# Mutating a nanobody against muconolactone delta-isomerase

The target is muconolactone delta-isomerase from Amycolatopsis acidiphila.

Target sequence: MEFLVRQQNNTPPEEREALRPKERARAQELREAGILVKIWRVLGSTDSIALYEAADADALHEALLSLPTARWMKFQVEPLVTHPQEKKT

Starting nanobody, numbered sequentially along the chain: QVQLVESGGGVVQPGRSLRLSCAASGSGSILVRMGWYRQAPGKQRELVASISSRSGKTNYADSVKGRFTISRDNSKNTMYLQMNSLKPEDTAVYYCYAFFEEVDSGGRITLFSYWGQGTQVTVSS

The predicted pose of the binder on its target:
Amino acid sequence: MEFLVRQQNNTPPEEREALRPKERARAQELREAGILVKIWRVLGSTDSIALYEAADADALHEALLSLPTARWMKFQVEPLVTHPQEKKT
Amino acid sequence: QVQLVESGGGVVQPGRSLRLSCAASGSGSILVRMGWYRQAPGKQRELVASISSRSGKTNYADSVKGRFTISRDNSKNTMYLQMNSLKPEDTAVYYCYAFFEEVDSGGRITLFSYWGQGTQVTVSS
Repeated sequence: MEFLVRQQNNTPPEEREALRPKERARAQELREAGILVKIWRVLGSTDSIALYEAADADALHEALLSLPTARWMKFQVEPLVTHPQEKKT
Repeated sequence: QVQLVESGGGVVQPGRSLRLSCAASGSGSILVRMGWYRQAPGKQRELVASISSRSGKTNYADSVKGRFTISRDNSKNTMYLQMNSLKPEDTAVYYCYAFFEEVDSGGRITLFSYWGQGTQVTVSS
């Protein structure tokens, strides 16, 4: 199941710098697992938009909470289903 | 605003038990998951246990499986961690966390978390 997630990151600057290597490492782990499919920087901001692939909402929650900066983040989640125009019948 | 109140920490001998509690409160927000992290001095924070509010599914770190049990009391909006057969390696600050969902008038879902201040658990002979 696919989830489009806007990620607001309010991590204090000192904490962000200290956690950057762990954040990058965890993101790479999620990418290699096929959970983090793609991530964009929102132009002119510290926000990101990411496409996640997870079995269900519980699996998504676990992935998001595993991010080192999760305690300072908010996630706007759009669960997605196959659009009728993408279906082959 | 959500507040998390932890209790039940203390000093115990190896092989003994402790029960941690975490009460969560908040207005307009839906609790979707609760759990415990711990951090020992000089070590990275690690997940101990979590429980889904929707499904009741639990998750445990391998180091605590069979010894620790996470549970919820839905009537009190309180989560518990029963810690049995405690070892010196379990010595850490234990942090309660809660993951919440808000749904706005347009149906948009926002997820966010709150964390407690931590409670010390010390296991020493």

All structures and outcomes here are computed, and none has been measured in the lab.

## 1. What do I109L and F112Y do together?

In the binder's CDR3 loop, Ile109 becomes its isomer leucine and Phe112 gains a hydroxyl. The starting design has no reliable placement on the target, so neither has known contacts.

Prediction: The modelled interaction gets weaker. The mutant cannot be placed reliably either, leaving no contacts to explain why.

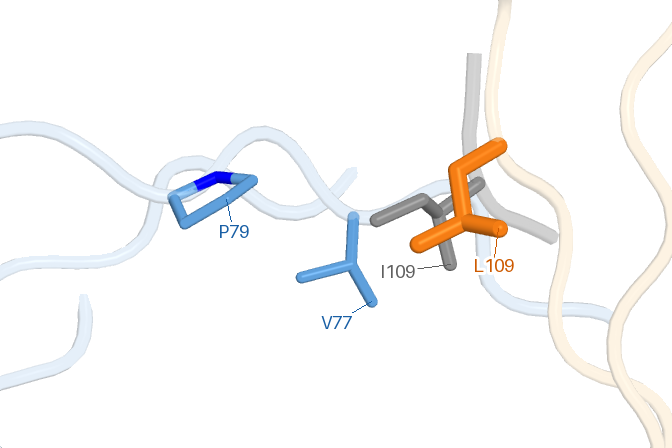
I109L near target Val77 and Pro79, with the old side chain in gray, the new one in orange and target residues in blue. The close-ups each come from a single predicted structure, whose polar contacts are dashed; the discussion ignores those that don't recur across predictions.

## 2. How does R108P fare?

The running best is still the starting design. Its CDR3 residue Arg108, with no established partner, becomes proline.

Prediction: This mutant is predicted to bind worse, and its pose is uncertain. Proline removes a charge and restricts the backbone, and either could matter.

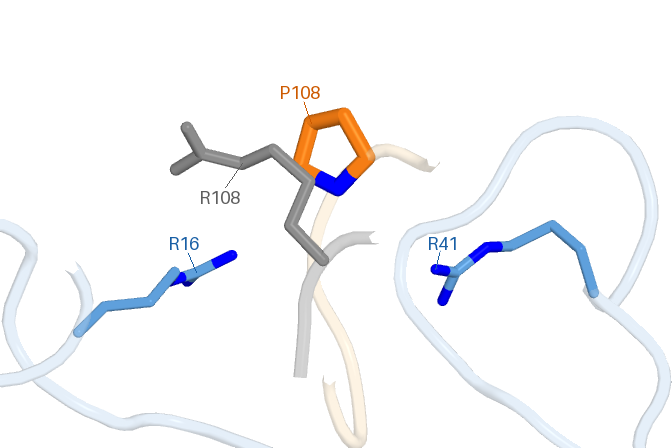
R108P near target Arg16 and Arg41, with the old binder overlaid on the new pose.

## 3. What happens with I109P?

Proline now goes one position along, replacing binder Ile109, whose contacts are unknown.

Prediction: Predicted affinity falls, with no dependable pose. Proline cannot donate a backbone hydrogen bond, though that would not explain the earlier mutant carrying leucine here.

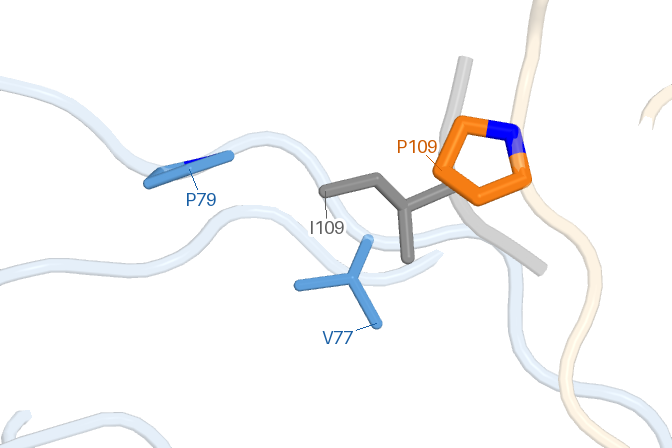
I109P beside target Val77 and Pro79.

## 4. What is the effect of R33Y with S55N?

The binder's Arg33 in CDR1 becomes aromatic, and Ser55 in CDR2 becomes an amide. Neither has an assignable contact.

Prediction: The pair is predicted to be deleterious. The binding mode stays unresolved, and the two effects cannot be separated.

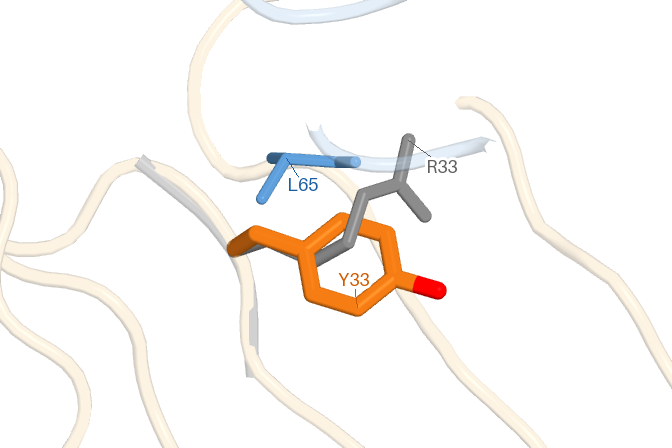
R33Y near target Leu65, with the old binder overlaid on the new pose.

## 5. What about R33S with F99Y?

Binder Arg33 shrinks to serine, while Phe99 in CDR3 gains a hydroxyl. What either originally touches is uncertain.

Prediction: The modelled interaction weakens, again without a trustworthy pose. Losing Arg33 is a feature shared with mutant 4, but both carry another mutation.

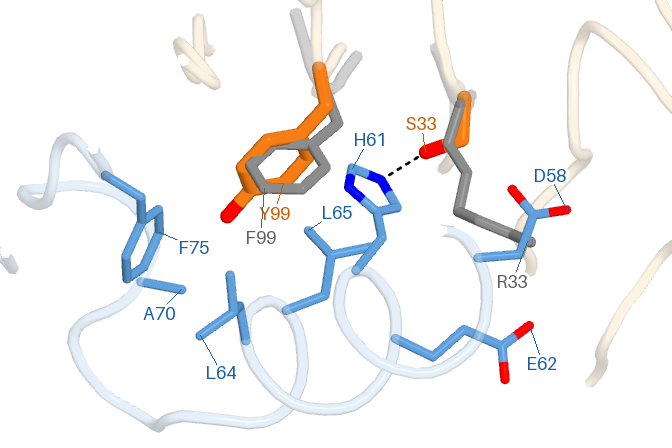
F99Y and R33S with target Asp58, His61, Glu62, Leu64, Leu65, Ala70 and Phe75.

## 6. What does I109L do alone?

This isolates half of mutant 1, moving the branch point of binder Ile109, which has no established contacts.

Prediction: The mutant is predicted to bind worse and remains unplaced. Leucine and proline both trail isoleucine, perhaps because its beta-branched shape favors an extended backbone.

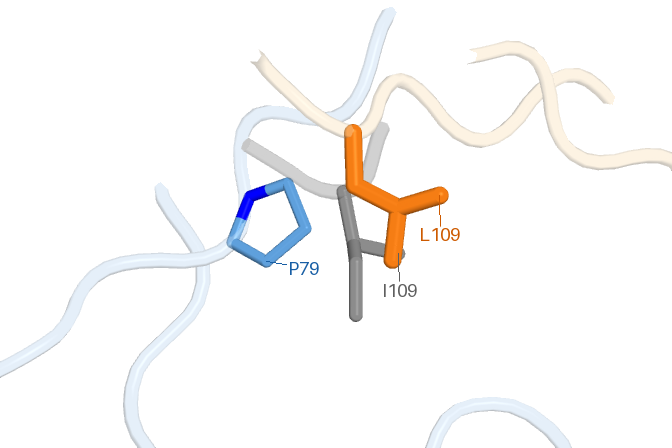
I109L near target Pro79, with the old binder overlaid on the new pose.

## 7. How does R33N compare?

Binder Arg33, its partners still unknown, becomes the shorter, neutral asparagine.

Prediction: Predicted affinity drops, and no clear pose emerges. Every Arg33 replacement has fared worse, this one unaccompanied, suggesting that arginine's charge or reach is useful.

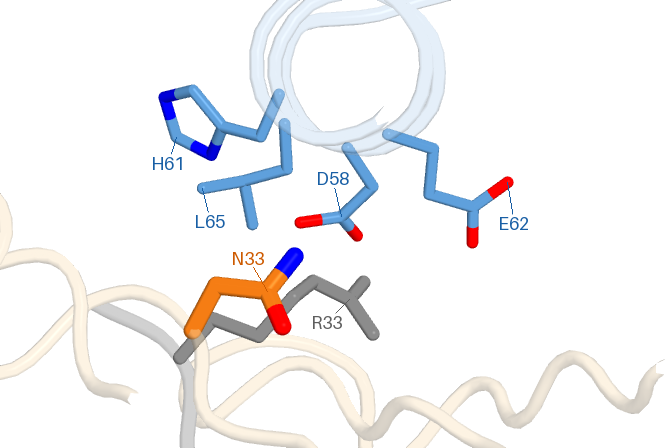
R33N near target Asp58, His61, Glu62 and Leu65.

## 8. What does S113E change?

Ser113, late in the binder's CDR3 and without a known partner, becomes a negatively charged glutamate.

Prediction: The mutation is predicted to be deleterious. With the pose still in doubt, contacts offer no explanation.

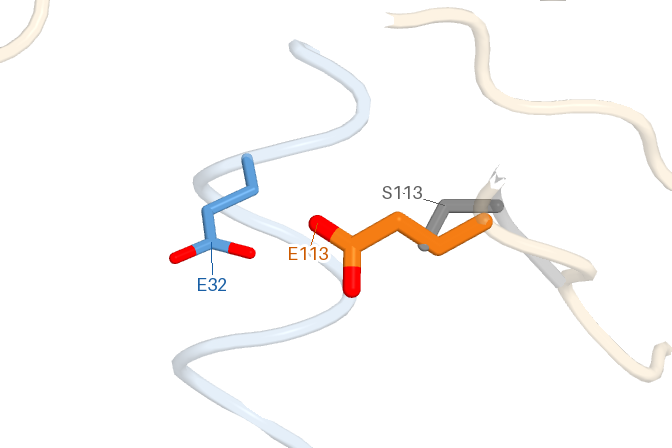
S113E near target Glu32, with the old binder overlaid on the new pose.

## 9. And S113R?

The same binder serine, with no contacts to go on, takes a positive charge.

Prediction: The modelled interaction gets weaker, and the placement stays uncertain. Since both charges lose, the position may prefer something small or neutral.

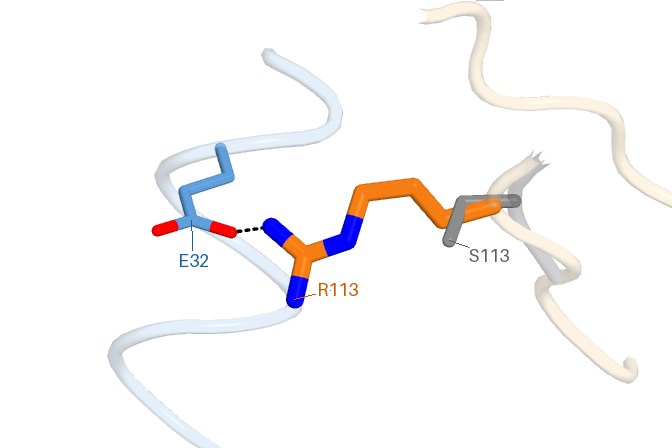
S113R near target Glu32, with the old binder overlaid on the new pose.

## 10. What follows from F99R?

Binder Phe99, which has no defined contacts, trades its hydrophobic ring for a charged chain.

Prediction: This mutant is predicted to bind worse, with no settled pose. Both substitutions tried here add polarity, hinting at a nonpolar role, although F99Y was never tested alone.

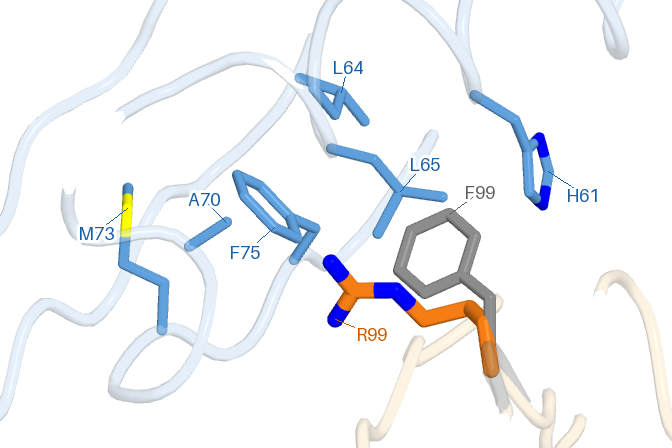
F99R with target His61, Leu64, Leu65, Ala70, Met73 and Phe75.

## 11. What does G106L do?

Gly106 in the binder's CDR3, also without known contacts, gains a hydrophobic side chain.

Prediction: The modelled interface improves, and G106L is carried forward into the running best, which now has a defined pose. Leu106 itself makes no persistent contact with the target. Replacing a flexible glycine may help by narrowing the shapes the loop can adopt.

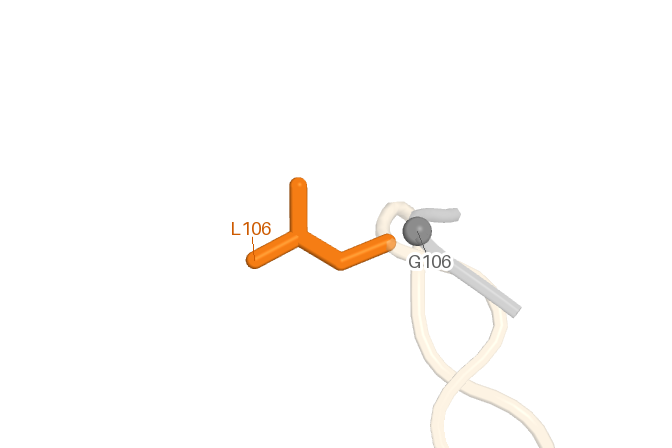
G106L, with no target residue close enough to draw.

## 12. What happens with V32F and L111F?

Both mutations put phenylalanine in the binder. In the running best, Val32 of CDR1 rests against target His61. Leu111 of CDR3 forms a backbone-to-backbone hydrogen bond with target Phe75 and nestles against Phe75 and Val77.

Prediction: The modelled interface deteriorates sharply, and the pose becomes unreliable. A bulky ring may crowd either site, but the pair does not reveal which.

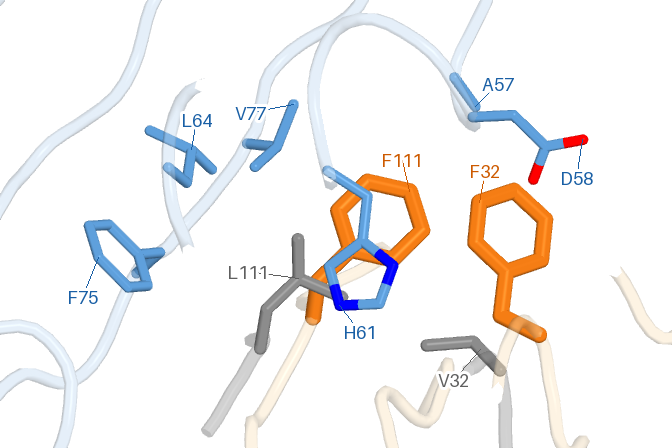
L111F and V32F with target Ala57, Asp58, His61, Leu64, Phe75 and Val77.

## 13. What do G28T and F100Y bring?

The binder's Gly28 in CDR1 becomes threonine, and Phe100 in CDR3 becomes tyrosine. Neither consistently touches the target.

Prediction: Predicted affinity rises substantially, and both mutations join the running best. The new residues make no steady contacts either, but the interface shifts elsewhere.

Binder Arg33 now lies against target Asp58, binder Arg45 hydrogen-bonds to the backbone of target Leu65, and binder Ser50 hydrogen-bonds to target Glu62. Binder Tyr37 loses its hydrogen bond to the Leu65 backbone, and binder Asn59 stops packing against Glu62. The benefit is probably indirect, perhaps through loop shape, and cannot be credited to either mutation alone.

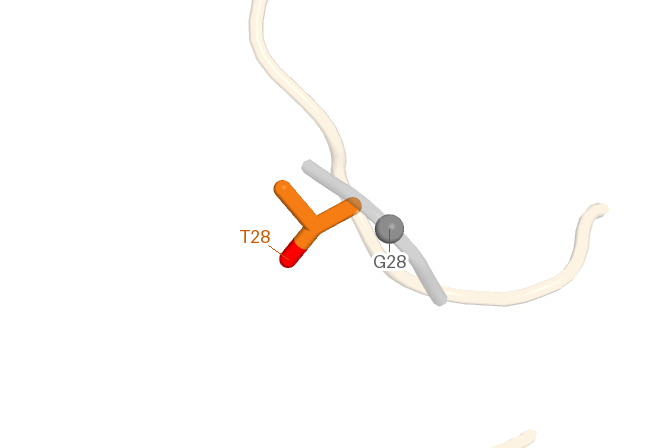
G28T, with no target residue within drawing range.

## 14. How do S50G and F112M fare?

Binder Ser50 in CDR2, which hydrogen-bonds to target Glu62, loses its side chain. Binder Phe112, which only grazes target Met73 and Lys74, becomes methionine.

Prediction: The mutant is predicted to bind far worse and has no dependable pose. Glycine cannot supply the hydroxyl that meets Glu62, a plausible cost. Phe112 might also matter by supporting CDR3.

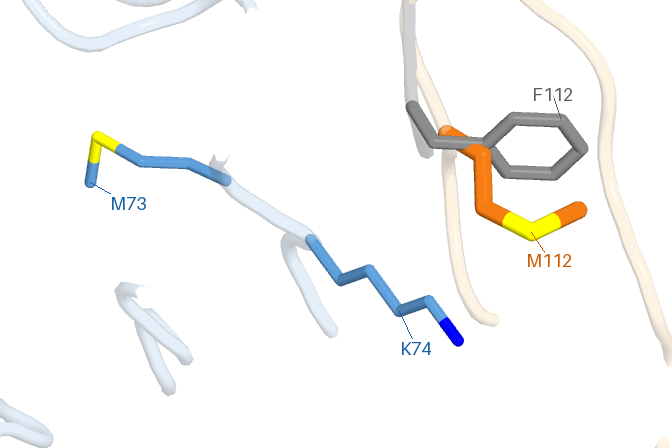
F112M beside target Met73 and Lys74.

## 15. What is the effect of I30T with S53I?

The binder's Ile30 in CDR1 becomes more polar, and Ser53 in CDR2 more hydrophobic. Neither holds a lasting contact with the target.

Prediction: The pair is predicted to be beneficial, and both are kept in the running best. Thr30 and Ile53 also lack persistent target contacts, so the interface does not explain the gain or show which contributes.

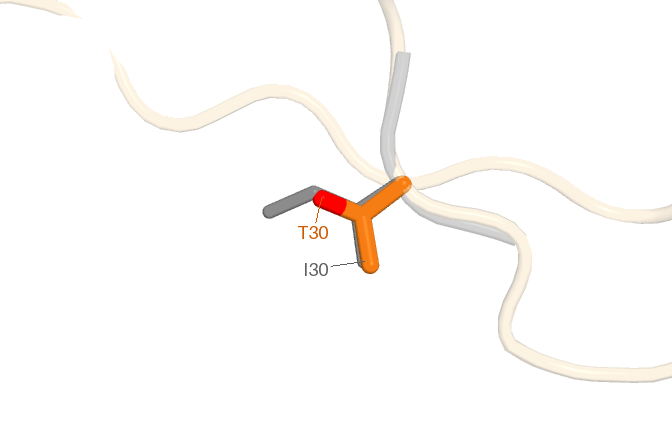
I30T, with no target residue near enough to show.

## 16. What about L111I with S113E?

Binder Leu111, which pairs backbones with target Phe75 and sits against Phe75 and Val77, becomes isoleucine. Binder Ser113, which hydrogen-bonds to the backbone of target Ala70, becomes glutamate.

Prediction: The modelled interaction gets much weaker, and the pose is no longer credible. Glutamate is longer than serine and cannot normally donate a side-chain hydrogen bond. It also lost alone in the starting design, though isoleucine's different shape could add to the damage.

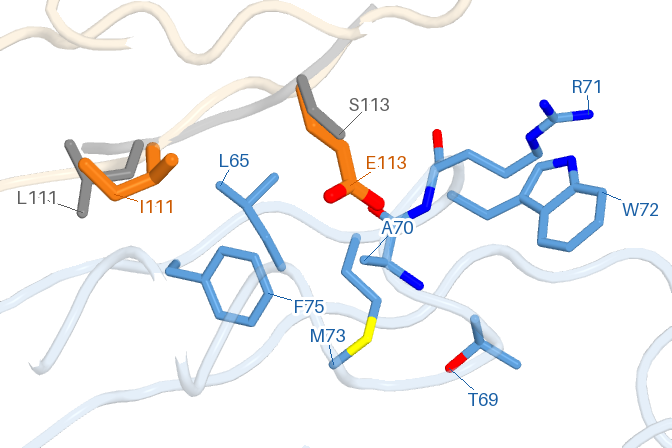
L111I and S113E, overlaid on the earlier design's pose, with target Leu65, Thr69, Ala70, Arg71, Trp72, Met73 and Phe75.

## 17. What do Y97D and S113W do?

Binder Tyr97, at the base of CDR3, leans on target Leu65 and becomes aspartate. Binder Ser113, the partner of the target's Ala70 backbone, becomes tryptophan.

Prediction: Predicted affinity falls steeply, leaving the placement uncertain. Aspartate is a poor match for a hydrophobic leucine, and tryptophan may not fit where serine does. Either could be responsible.

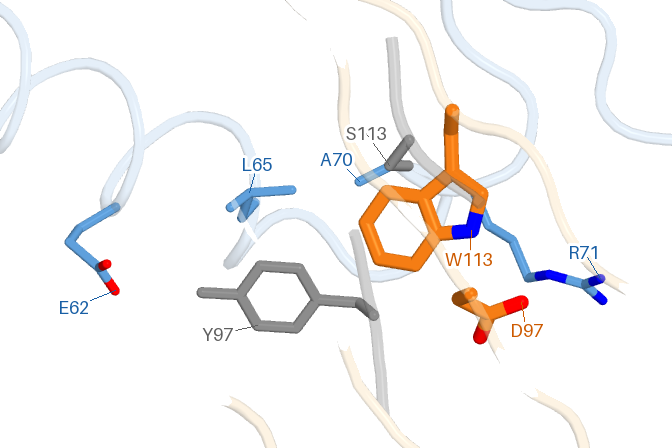
S113W and Y97D with target Glu62, Leu65, Ala70 and Arg71.

## 18. What happens with S52I and S113R?

Two binder serines change. Ser52 in CDR2, hydrogen-bonded to target Asp58, becomes isoleucine. Ser113, hydrogen-bonded to the target's Ala70 backbone, becomes arginine.

Prediction: The pair is predicted to be strongly deleterious, with no reliable pose. Isoleucine offers Asp58 no side-chain donor, and arginine may be too long for position 113. Their separate shares are unknown.

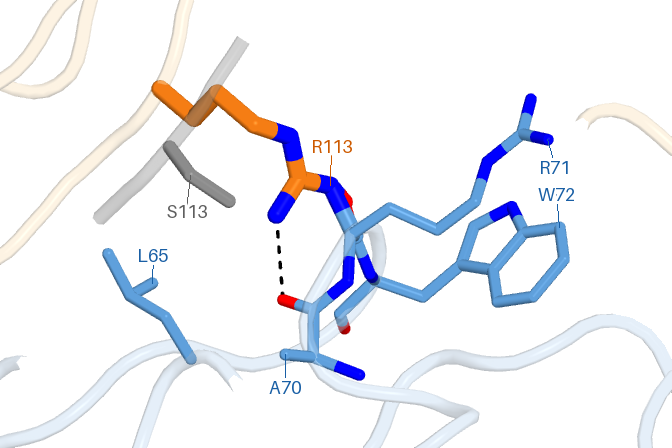
S113R near target Leu65, Ala70, Arg71 and Trp72.

## 19. How do S52N and S105A compare?

Binder Ser52, the partner of target Asp58, becomes asparagine. Binder Ser105 in CDR3, which has no regular target contact, becomes alanine.

Prediction: The pair is predicted to be about neutral, so the running best stays. Asn52 keeps the hydrogen bond to Asp58, suggesting that another compact donor can serve, and Ala105 makes no steady contact. Binder Arg33 takes over from binder Val32 in resting against target His61.

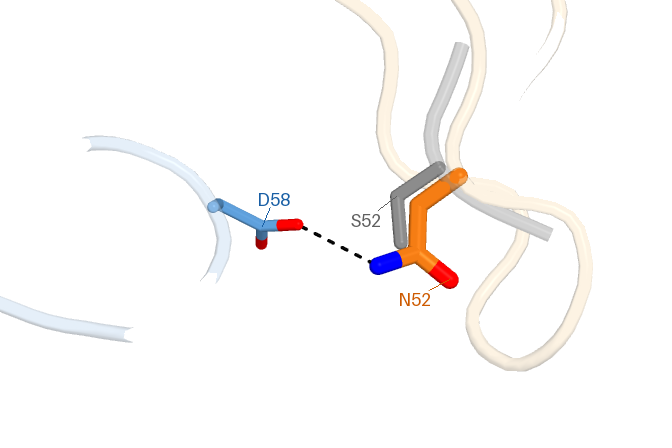
S52N beside target Asp58.

## The best design

The overall best is mutant 15, carrying G28T, I30T, S53I, F100Y and G106L. It is predicted to bind far better than the start, with a confidently modelled interface.

Final sequence: QVQLVESGGGVVQPGRSLRLSCAASGSTSTLVRMGWYRQAPGKQRELVASISIRSGKTNYADSVKGRFTISRDNSKNTMYLQMNSLKPEDTAVYYCYAFYEEVDSLGRITLFSYWGQGTQVTVSS

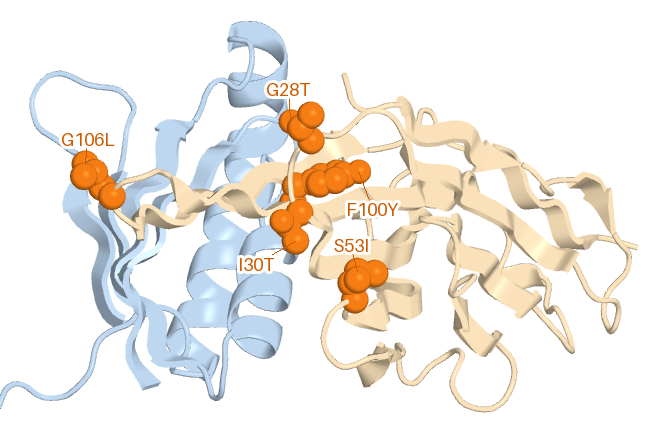
The whole final complex, with the target in pale blue, the binder in pale orange and side chains that differ from the start as orange spheres.

## What this target wants from a binder

The predictions favor pairing with the target's strand. Binder Ile109 and Leu111 form backbone hydrogen bonds with target Val77 and Phe75, respectively, and add hydrophobic packing, while binder Thr110 lies against target Lys74. Binder Phe99 covers target His61, Leu64, Leu65 and Phe75, with binder Tyr97 on Leu65 and binder Val32 on His61. These sites appear to suit their existing hydrophobic and aromatic side chains.

The target's helical Asp58 and Glu62 favor positive charge and hydrogen-bond donors. Binder Arg33 forms salt bridges with both, Ser52 bonds to Asp58, and Ser50 and Asn59 bond to Glu62. Asparagine appears acceptable at binder position 52.

Binder Ser113 meets the backbone of target Ala70 and seems best kept small and polar. The binder's framework contributes too: Arg45 bonds to the backbone of target Leu65 and Leu67, Gln44 touches target Lys22, and Trp115 rests against target Arg71.

The predictions argue against replacing binder Arg33 or Ile109, charging position 99, putting proline at 108, or making 113 large or charged. Paired mutations also caution, less specifically, against enlarging 32, reshaping 111, charging 97 or removing the donors at 50 and 52. Every retained mutation lies at a loop position without steady target contact, so the predictions favor preserving the contact residues and varying the loops around them.